# Reshaping a minibinder for ribosomal protein uS15

The surface this binder covers is mostly helical, with nonpolar side chains and a tyrosine set among lysines and arginines, plus a loop near the end of the chain. It belongs to small ribosomal subunit protein uS15 from Mycoplasmoides gallisepticum.

Target sequence: MALSKDKKTEIIKKFQKNDADVGSVFVQVAVLTEEIKLLTEHLLKNKKDFISKRGLYTKVSKRKNLLNYLKQNDLNAYRNLISELELRHS

Starting minibinder, 68 residues: SIPAVLDYLKQIKEILEEAPSYEYMIMELKVLKEMVLLSDQLDDREKDMVVDIIDYYIAIAERKLANQ

Predicted complex (target, then binder):
Amino acid sequence: MALSKDKKTEIIKKFQKNDADVGSVFVQVAVLTEEIKLLTEHLLKNKKDFISKRGLYTKVSKRKNLLNYLKQNDLNAYRNLISELELRHS
Amino acid sequence: SIPAVLDYLKQIKEILEEAPSYEYMIMELKVLKEMVLLSDQLDDREKDMVVDIIDYYIAIAERKLANQ
Repeated sequence: MALSKDKKTEIIKKFQKNDADVGSVFVQVAVLTEEIKLLTEHLLKNKKDFISKRGLYTKVSKRKNLLNYLKQNDLNAYRNLISELELRHS
Repeated sequence: SIPAVLDYLKQIKEILEEAPSYEYMIMELKVLKEMVLLSDQLDDREKDMVVDIIDYYIAIAERKLANQ
């Protein structure tokens, strides 16, 4: 039962033409996505926390810039990342 | 739920009316969008509707900011 390992190998094959910058972007987007989720959960309970609101905006903006970089430079990586993290388009 | 939708629509209206700049308006709208997407008080149809409204106003504000 190594379904996760087989899926990881498939994803790695899709990135086989990526340079090191693309791999680093993938990791950064994944980390930012988790941070955005946690900070958003905090804001749903603490809607007046302006410091956290500003932090969330910064992270969302950084993630969007990284995703735009992927979309322009490696569309397959972009599509795989969106699917893996279940991000909404826009 | 309908009350949750109305509350988010009110928050959108307040951001549009009270933001001191387009840069601030965009920040508030993008933050609100993340909150809508993670809300447990909206179903998928309600989320789609509110997000579409937010994205519409983000696009307008971004164009205005770019044009100064």

All structures here are predictions, and every outcome is computed from them rather than measured.

Initially, the binder's second helix lays Met27, Val31, Met35 and Leu38 along the target's helices. Binder Glu28, Glu34 and Asp48 form salt bridges with target Lys53, Arg63 and Arg88, respectively. Each step changes the running best binder and is compared with it, and changes carry forward only when they improve on it.

## Step 1: Glu28→Pro + Glu34→Ser + Asp48→Glu

Q: What happens when helix 2 gives up two glutamates and helix 3 gains one?

A: Predicted affinity falls sharply. The original residues all form salt bridges, while the variant cannot be placed reliably on the target. Lost charge pairing and proline's tendency to break helices are plausible causes, but the changes cannot be separated.

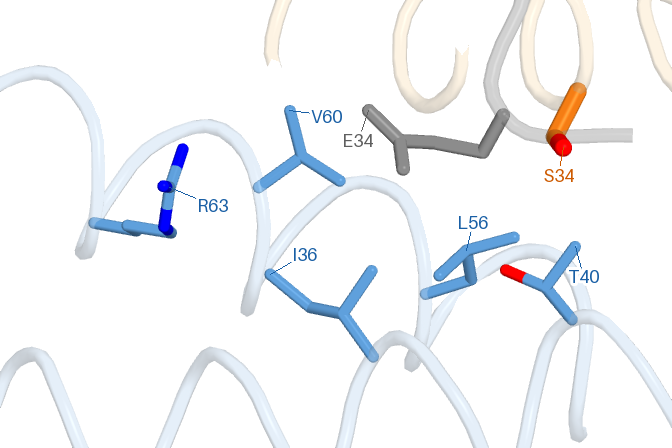
Glu34→Ser near target Val60 and Arg63, with the old side chain gray, the new one orange and target residues blue. Each close-up shows one of several predicted models, with close polar atoms joined by dashes; the discussion ignores those that don't recur across predictions.

## Step 2: Asp44→Glu

Q: Does a longer acidic side chain in helix 3 matter?

A: Predicted binding is essentially unchanged. Asp44 has no lasting target contact, whereas glutamate reaches target Arg88 to form a salt bridge. Meanwhile, binder Leu38 loses touch with target Leu44. The starting design stays.

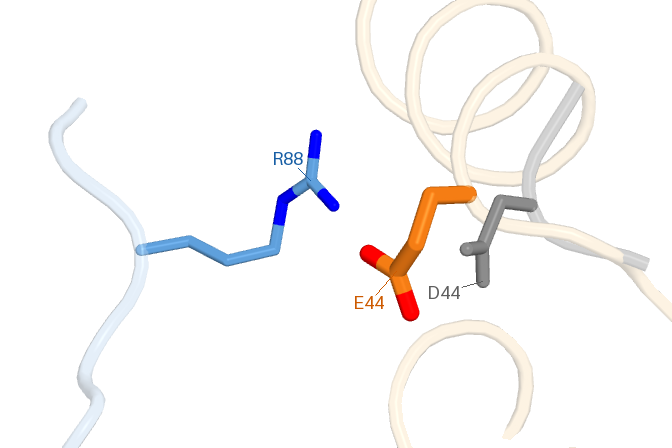
Asp44→Glu with target Arg88.

## Step 3: Lys30→Val

Q: How does a small nonpolar residue compare with lysine in helix 2?

A: The modelled interaction gets much stronger. Lys30 lies against target Tyr57 but holds its positive charge near target Lys64. Valine keeps the tyrosine contact and adds target Val60. Less repulsion and a better nonpolar fit probably outweigh the packing lost at binder Val31, Met35 and Leu38. This becomes the running best.

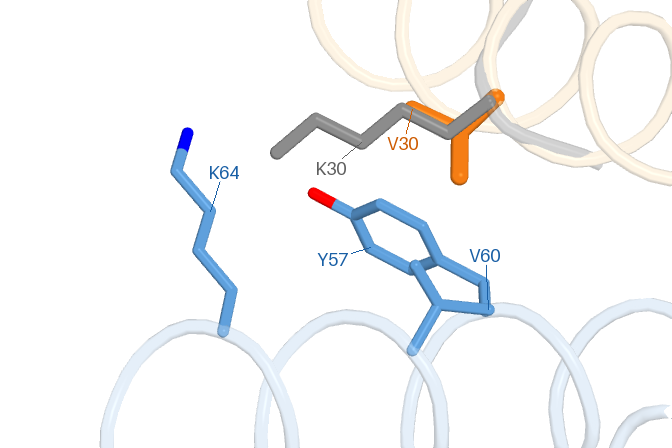
Lys30→Val with target Tyr57, Val60 and Lys64.

## Step 4: Asp40→Lys + Asp44→Glu + Leu65→Lys

Q: What do new lysines in a loop and helix 3 do alongside Glu44?

A: Predicted affinity stays about level. None of these positions engages the target steadily before or after, which may explain why. Binder Leu38 loses its contact with target Glu41.

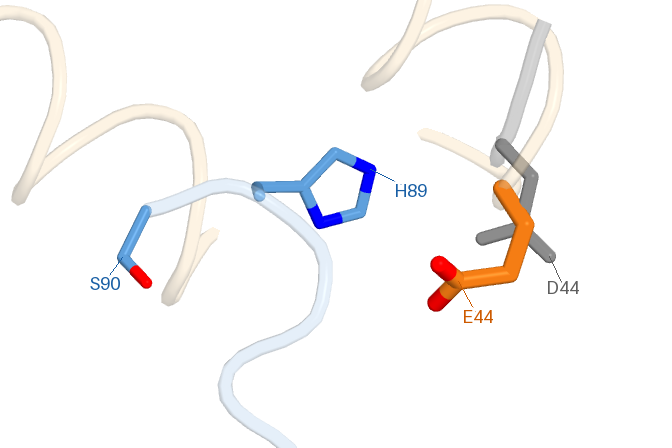
Asp44→Glu with target His89 and Ser90.

## Step 5: Asp44→Glu

Q: Does this change, on its own, behave differently with Val30 in place?

A: No, predicted binding is again about the same. The previously unengaged position gains its salt bridge to target Arg88. Exposed charge pairs compete with water, so this one may bring little net benefit.

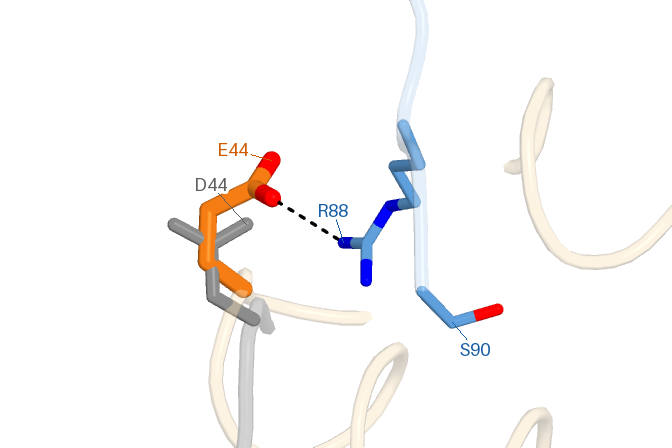
Asp44→Glu with target Arg88 and Ser90.

## Step 6: Met27→Ala

Q: What follows from shortening this helix 2 side chain?

A: Predicted binding is reduced. Methionine rests against target Arg54 and Tyr57, while alanine reaches only the tyrosine. Other contacts shift, and some return, but apparently they cannot replace the coverage of a long, flexible side chain.

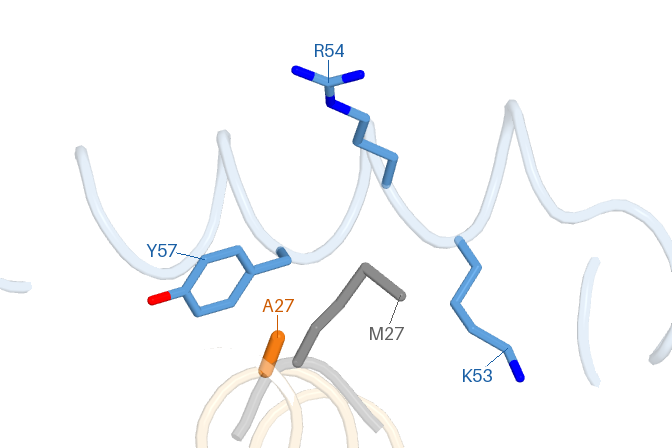
Met27→Ala with target Lys53, Arg54 and Tyr57.

## Step 7: Glu28→Gln + Val30→Ser + Asp48→Trp

Q: How do neutral polar residues in helix 2 fare with a tryptophan in helix 3?

A: The variant underperforms badly in silico. Gln28 loses both the packing and the salt bridge with target Lys53. Ser30 leaves target Tyr57 and only grazes Val60. Position 48, by now without a steady partner, gains none. The helix 2 losses are the likelier causes.

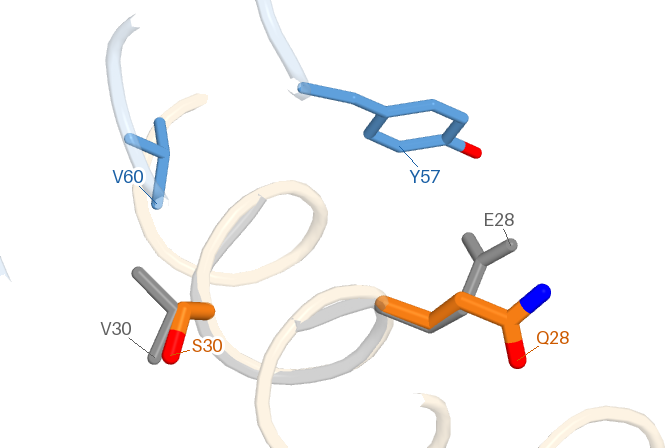
Val30→Ser and Glu28→Gln with target Tyr57 and Val60, the old binder overlaid on the new pose.

## Step 8: Tyr24→Asn + Leu38→Trp + Asp48→Leu

Q: What if helix 2 trades one aromatic ring for another and helix 3 loses a charge?

A: The modelled interaction gets weaker. Leu38 touches target Thr40 and Glu41, and tryptophan shifts to Lys37 and Thr40. Positions 24 and 48 remain without stable contacts. The larger ring may fit less well, though the contacts identify no clear cause.

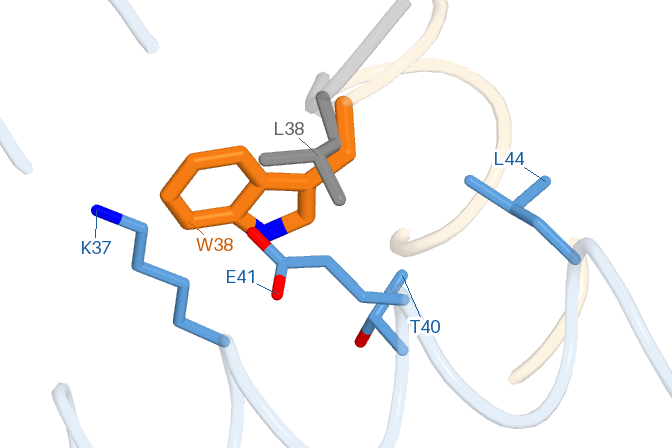
Leu38→Trp with target Lys37, Thr40, Glu41 and Leu44.

## Step 9: Glu28→Trp + Glu34→Ala + Asp48→Glu

Q: How do nonpolar replacements in helix 2 combine with a longer acid in helix 3?

A: Predicted affinity falls steeply, and no dependable binding arrangement emerges. The changes remove the acids that pair with target Lys53 and Arg63, and shorten a side chain that lies against target Ile36 and Val60. Any of these losses could contribute.

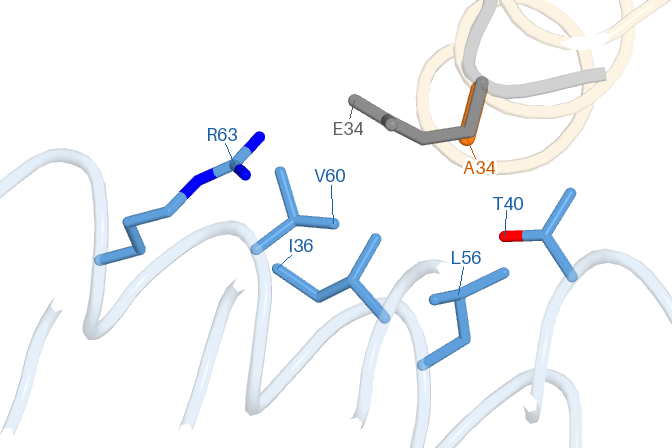
Glu34→Ala with target Ile36, Val60 and Arg63.

## Step 10: Asp44→His

Q: Does histidine make a difference at this helix 3 position?

A: The change is expected to be neutral. Neither aspartate nor histidine holds a target contact, suggesting that the negative charge here is dispensable in this design.

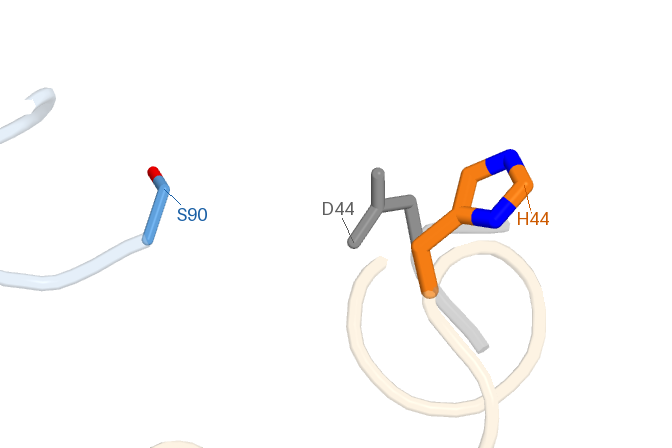
Asp44→His with target Ser90.

## Step 11: Ile26→Val + Glu34→Met + Asp48→Glu

Q: What does methionine do in helix 2, accompanied by two conservative swaps?

A: Predicted binding is roughly unchanged. Met34 gives up the salt bridge to target Arg63, keeps target Ile36 and Val60, and adds Thr40 and Leu56. Val26 settles against target Tyr57, which isoleucine only brushes, and position 48 stays free. Added packing may offset the lost charge pair.

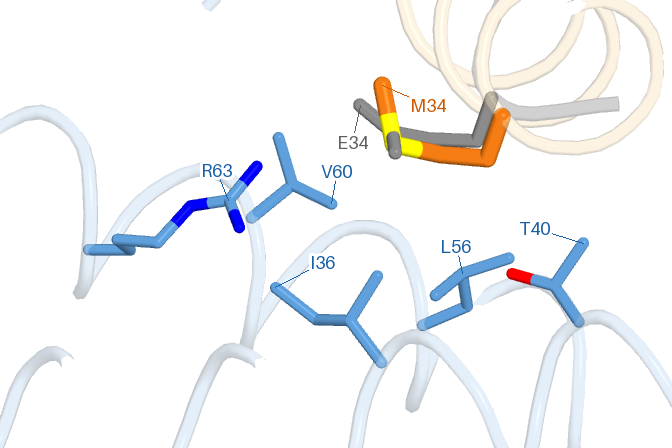
Glu34→Met with target Ile36, Thr40, Leu56, Val60 and Arg63.

## Step 12: Ile26→Phe + Asp44→Ser + Lys47→Arg

Q: How does an aromatic ring in helix 2 fare with two polar swaps in helix 3?

A: The combination is expected to hurt. Phe26 makes fuller contact with target Tyr57 than isoleucine does, positions 44 and 47 remain unengaged, and packing increases elsewhere. These contacts do not explain the decline.

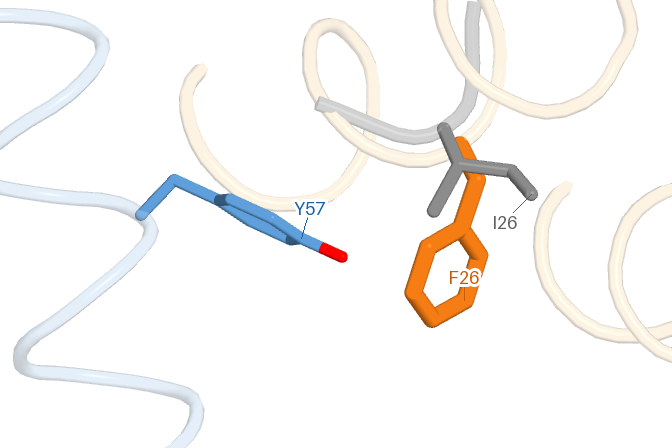
Ile26→Phe with target Tyr57.

## Step 13: Glu34→Gln + Asp44→Glu + Asp52→Ser

Q: What if an acid in helix 2 becomes an amide while two helix 3 aspartates change?

A: Predicted binding is improved. Gln34 drops the salt bridge to target Arg63 and extends its packing from target Ile36 and Val60 to Thr40 and Leu56. Glu44 gains a bridge to target Arg88, while position 52 stays off the interface.

Target His89 also gains partners: binder Lys33 hydrogen-bonds to its backbone, Asp48 hydrogen-bonds to it, and Val51 rests against it. Since Glu44 alone is neutral, and step 11 shows similar packing at position 34 without a gain, this hold on the loop may matter. No single change can take the credit, and all three enter the running best.

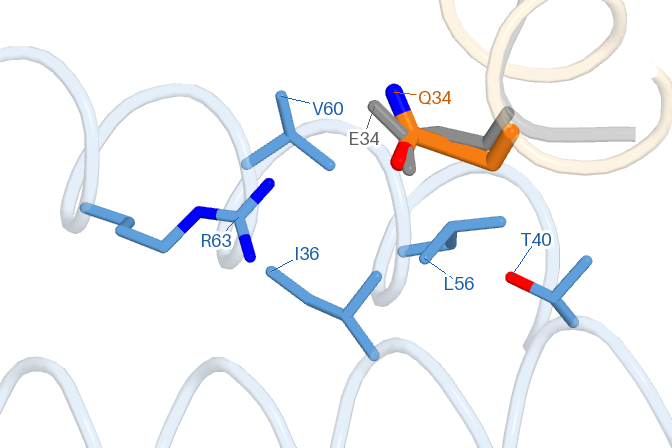
Glu34→Gln with target Ile36, Thr40, Leu56, Val60 and Arg63.

## Step 14: Val31→Lys

Q: What does a positive charge do in the middle of helix 2?

A: The modelled interaction gets far weaker. Valine sits against target Lys53 and Leu56, but lysine finds no steady partner and the binder adopts a different pose. A long, charged side chain probably suits neither the leucine nor the neighbouring positive charge.

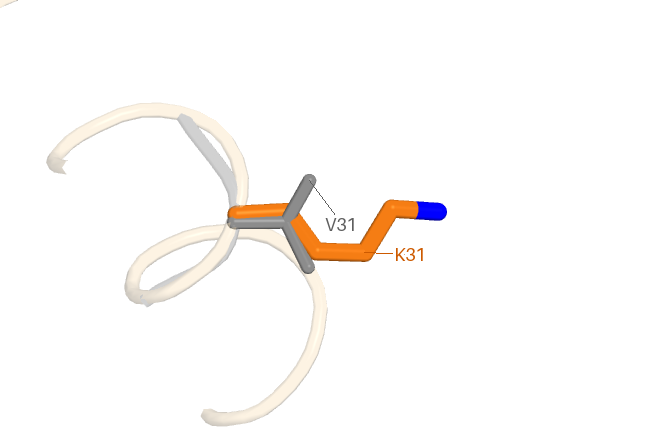
Val31→Lys, with the old binder overlaid on the new pose and no target residue near enough to draw.

## Step 15: Ile60→Arg

Q: And what does a positive charge do late in helix 3?

A: Predicted affinity hardly moves. Binder position 60 has no consistent target contact with either side chain, which likely explains its tolerance.

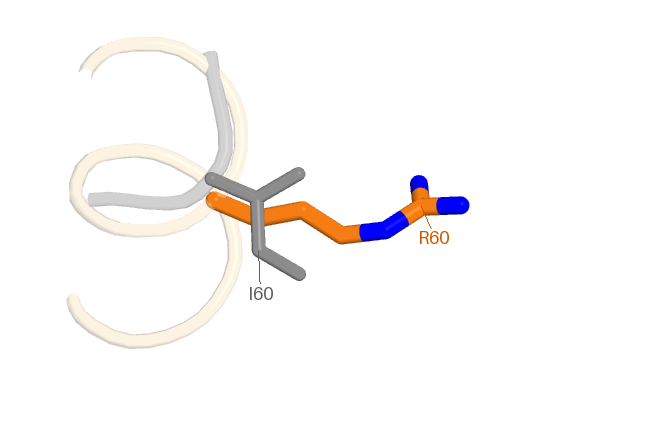
Ile60→Arg, with no target residue close enough to show.

## Step 16: Val30→Trp + Lys33→Glu + Asp48→Ser

Q: How do added bulk and a charge reversal in helix 2 combine with serine in helix 3?

A: Predicted binding is greatly reduced. Trp30 retains target Tyr57 and Val60 and adds Lys64, which also pairs with binder Glu62. However, positions 33 and 48 lose their hydrogen bonds to target His89, and position 48 its bridge to target Arg88. A looser hold on the loop, crowding by tryptophan, or both may be responsible.

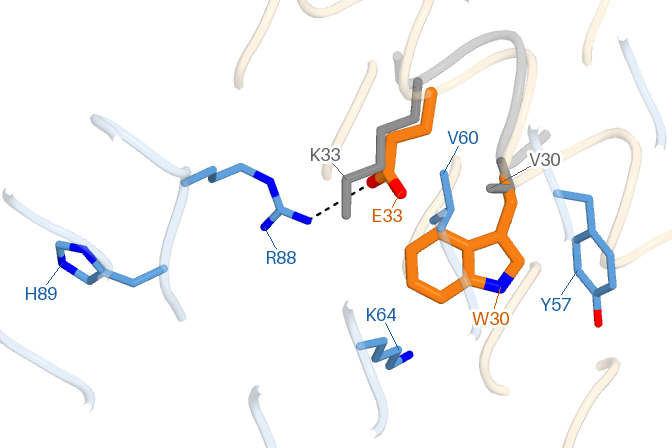
Val30→Trp and Lys33→Glu with target Tyr57, Val60, Lys64, Arg88 and His89.

## Step 17: Ile26→Leu + Val30→Leu + Val51→Ser

Q: What comes of two leucines in helix 2 and a serine in helix 3?

A: The design underperforms by a wide margin in silico. Position 26, which now leans on target Tyr57 in the running best, only skims it as leucine. Leu30 loses target Val60, and Ser51 keeps little of valine's contact with target His89. New contacts with target Phe50 and Lys64 apparently do not compensate. Side-chain shape may matter even among nonpolar residues.

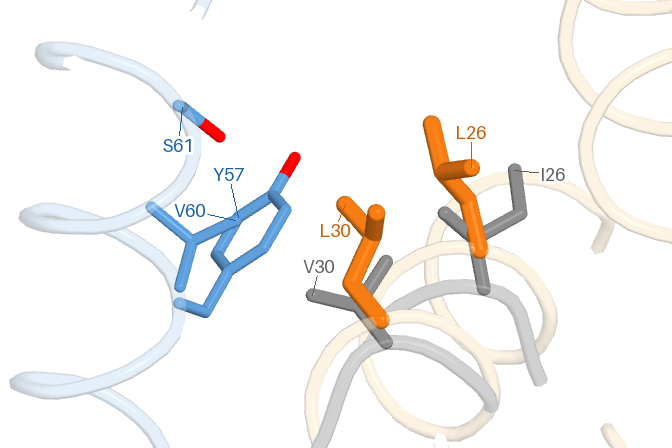
Val30→Leu and Ile26→Leu with target Tyr57, Val60 and Ser61.

## Step 18: Glu28→Ile

Q: How does a branched nonpolar residue compare with this helix 2 acid?

A: Predicted affinity falls. Glutamate lies along target Lys53 and pairs with its charge, while isoleucine scarcely reaches it. Binder Ile26, Met27 and Gln34 also lose packing, so the salt bridge may help seat the helix.

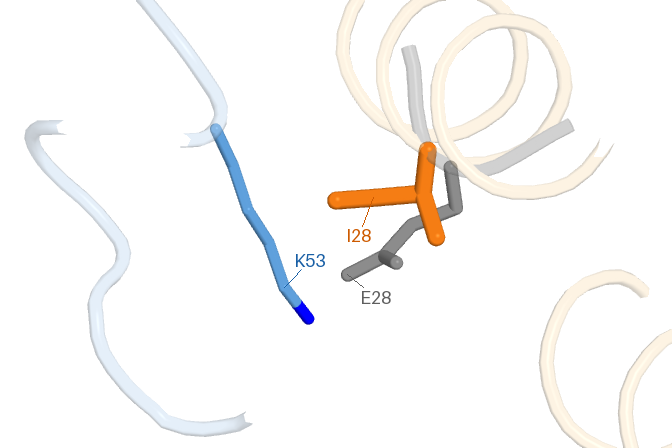
Glu28→Ile with target Lys53.

## Step 19: Gln34→Gly

Q: What happens when this helix 2 side chain is removed?

A: The modelled interaction gets much weaker. Glutamine spans target Ile36, Thr40, Leu56 and Val60, whereas glycine has only a glancing contact with Thr40. Lost packing is the likely cause, and glycine may also loosen the helix.

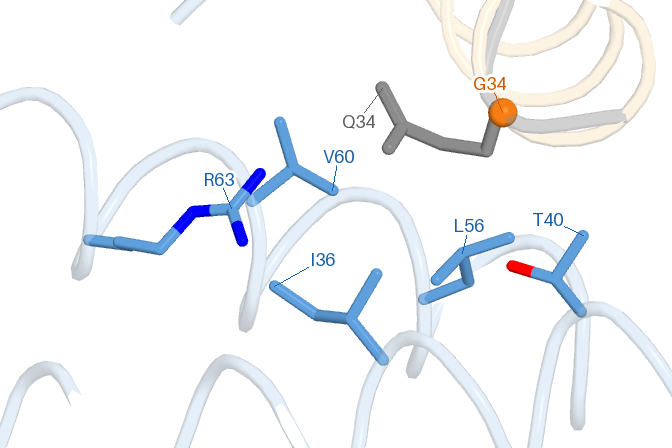
Gln34→Gly with target Ile36, Thr40, Leu56, Val60 and Arg63.

## The resulting design: Lys30→Val + Glu34→Gln + Asp44→Glu + Asp52→Ser

The overall best comes from step 13. It far outperforms the starting design in silico, and its interface is predicted with confidence.

Final sequence: SIPAVLDYLKQIKEILEEAPSYEYMIMELVVLKQMVLLSDQLDEREKDMVVSIIDYYIAIAERKLANQ

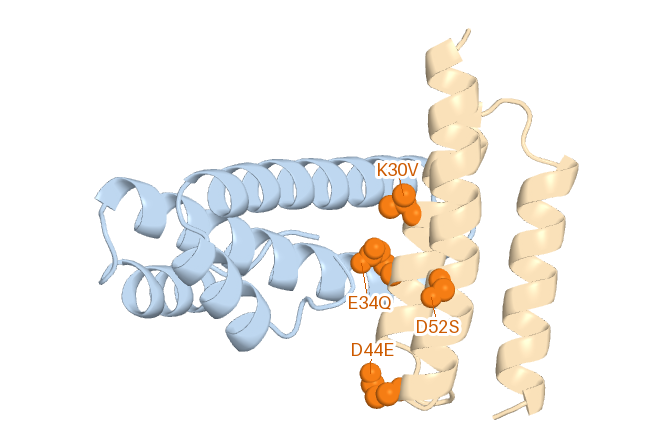
The whole final complex, with the target pale blue, the binder pale orange and side chains that differ from the start as orange spheres.

## What this target wants from a binder

The predictions favor a closely fitting, mostly nonpolar face on helix 2. Binder position 30 does best with compact valine against target Tyr57 and Val60, and Val31 suits target Lys53 and Leu56. Position 27 prefers methionine's reach to alanine. Position 34 appears to need enough length to cover the patch around target Ile36 and Val60, as glutamine does, and can do without a negative charge. Binder Ile26, Met35 and Leu38 extend this face, though none is tested alone.

Polar contacts complete the modelled interface. Glutamate is favored at binder position 28, opposite target Lys53. Binder Lys33, Leu37, Asp48 and Val51 gather around target His89, while Glu44 and Asp48 pair with target Arg88, although the Glu44 bridge alone brings no predicted gain.

The predictions argue against lysine at binder positions 30 and 31, cutting back the side chains at 27 or 34, and replacing the acid at 28. Combinations that loosen the hold on target His89 also fare poorly. Extra bulk or an added contact is no guarantee of better predicted binding, and changes confined to positions off the interface are expected to do little.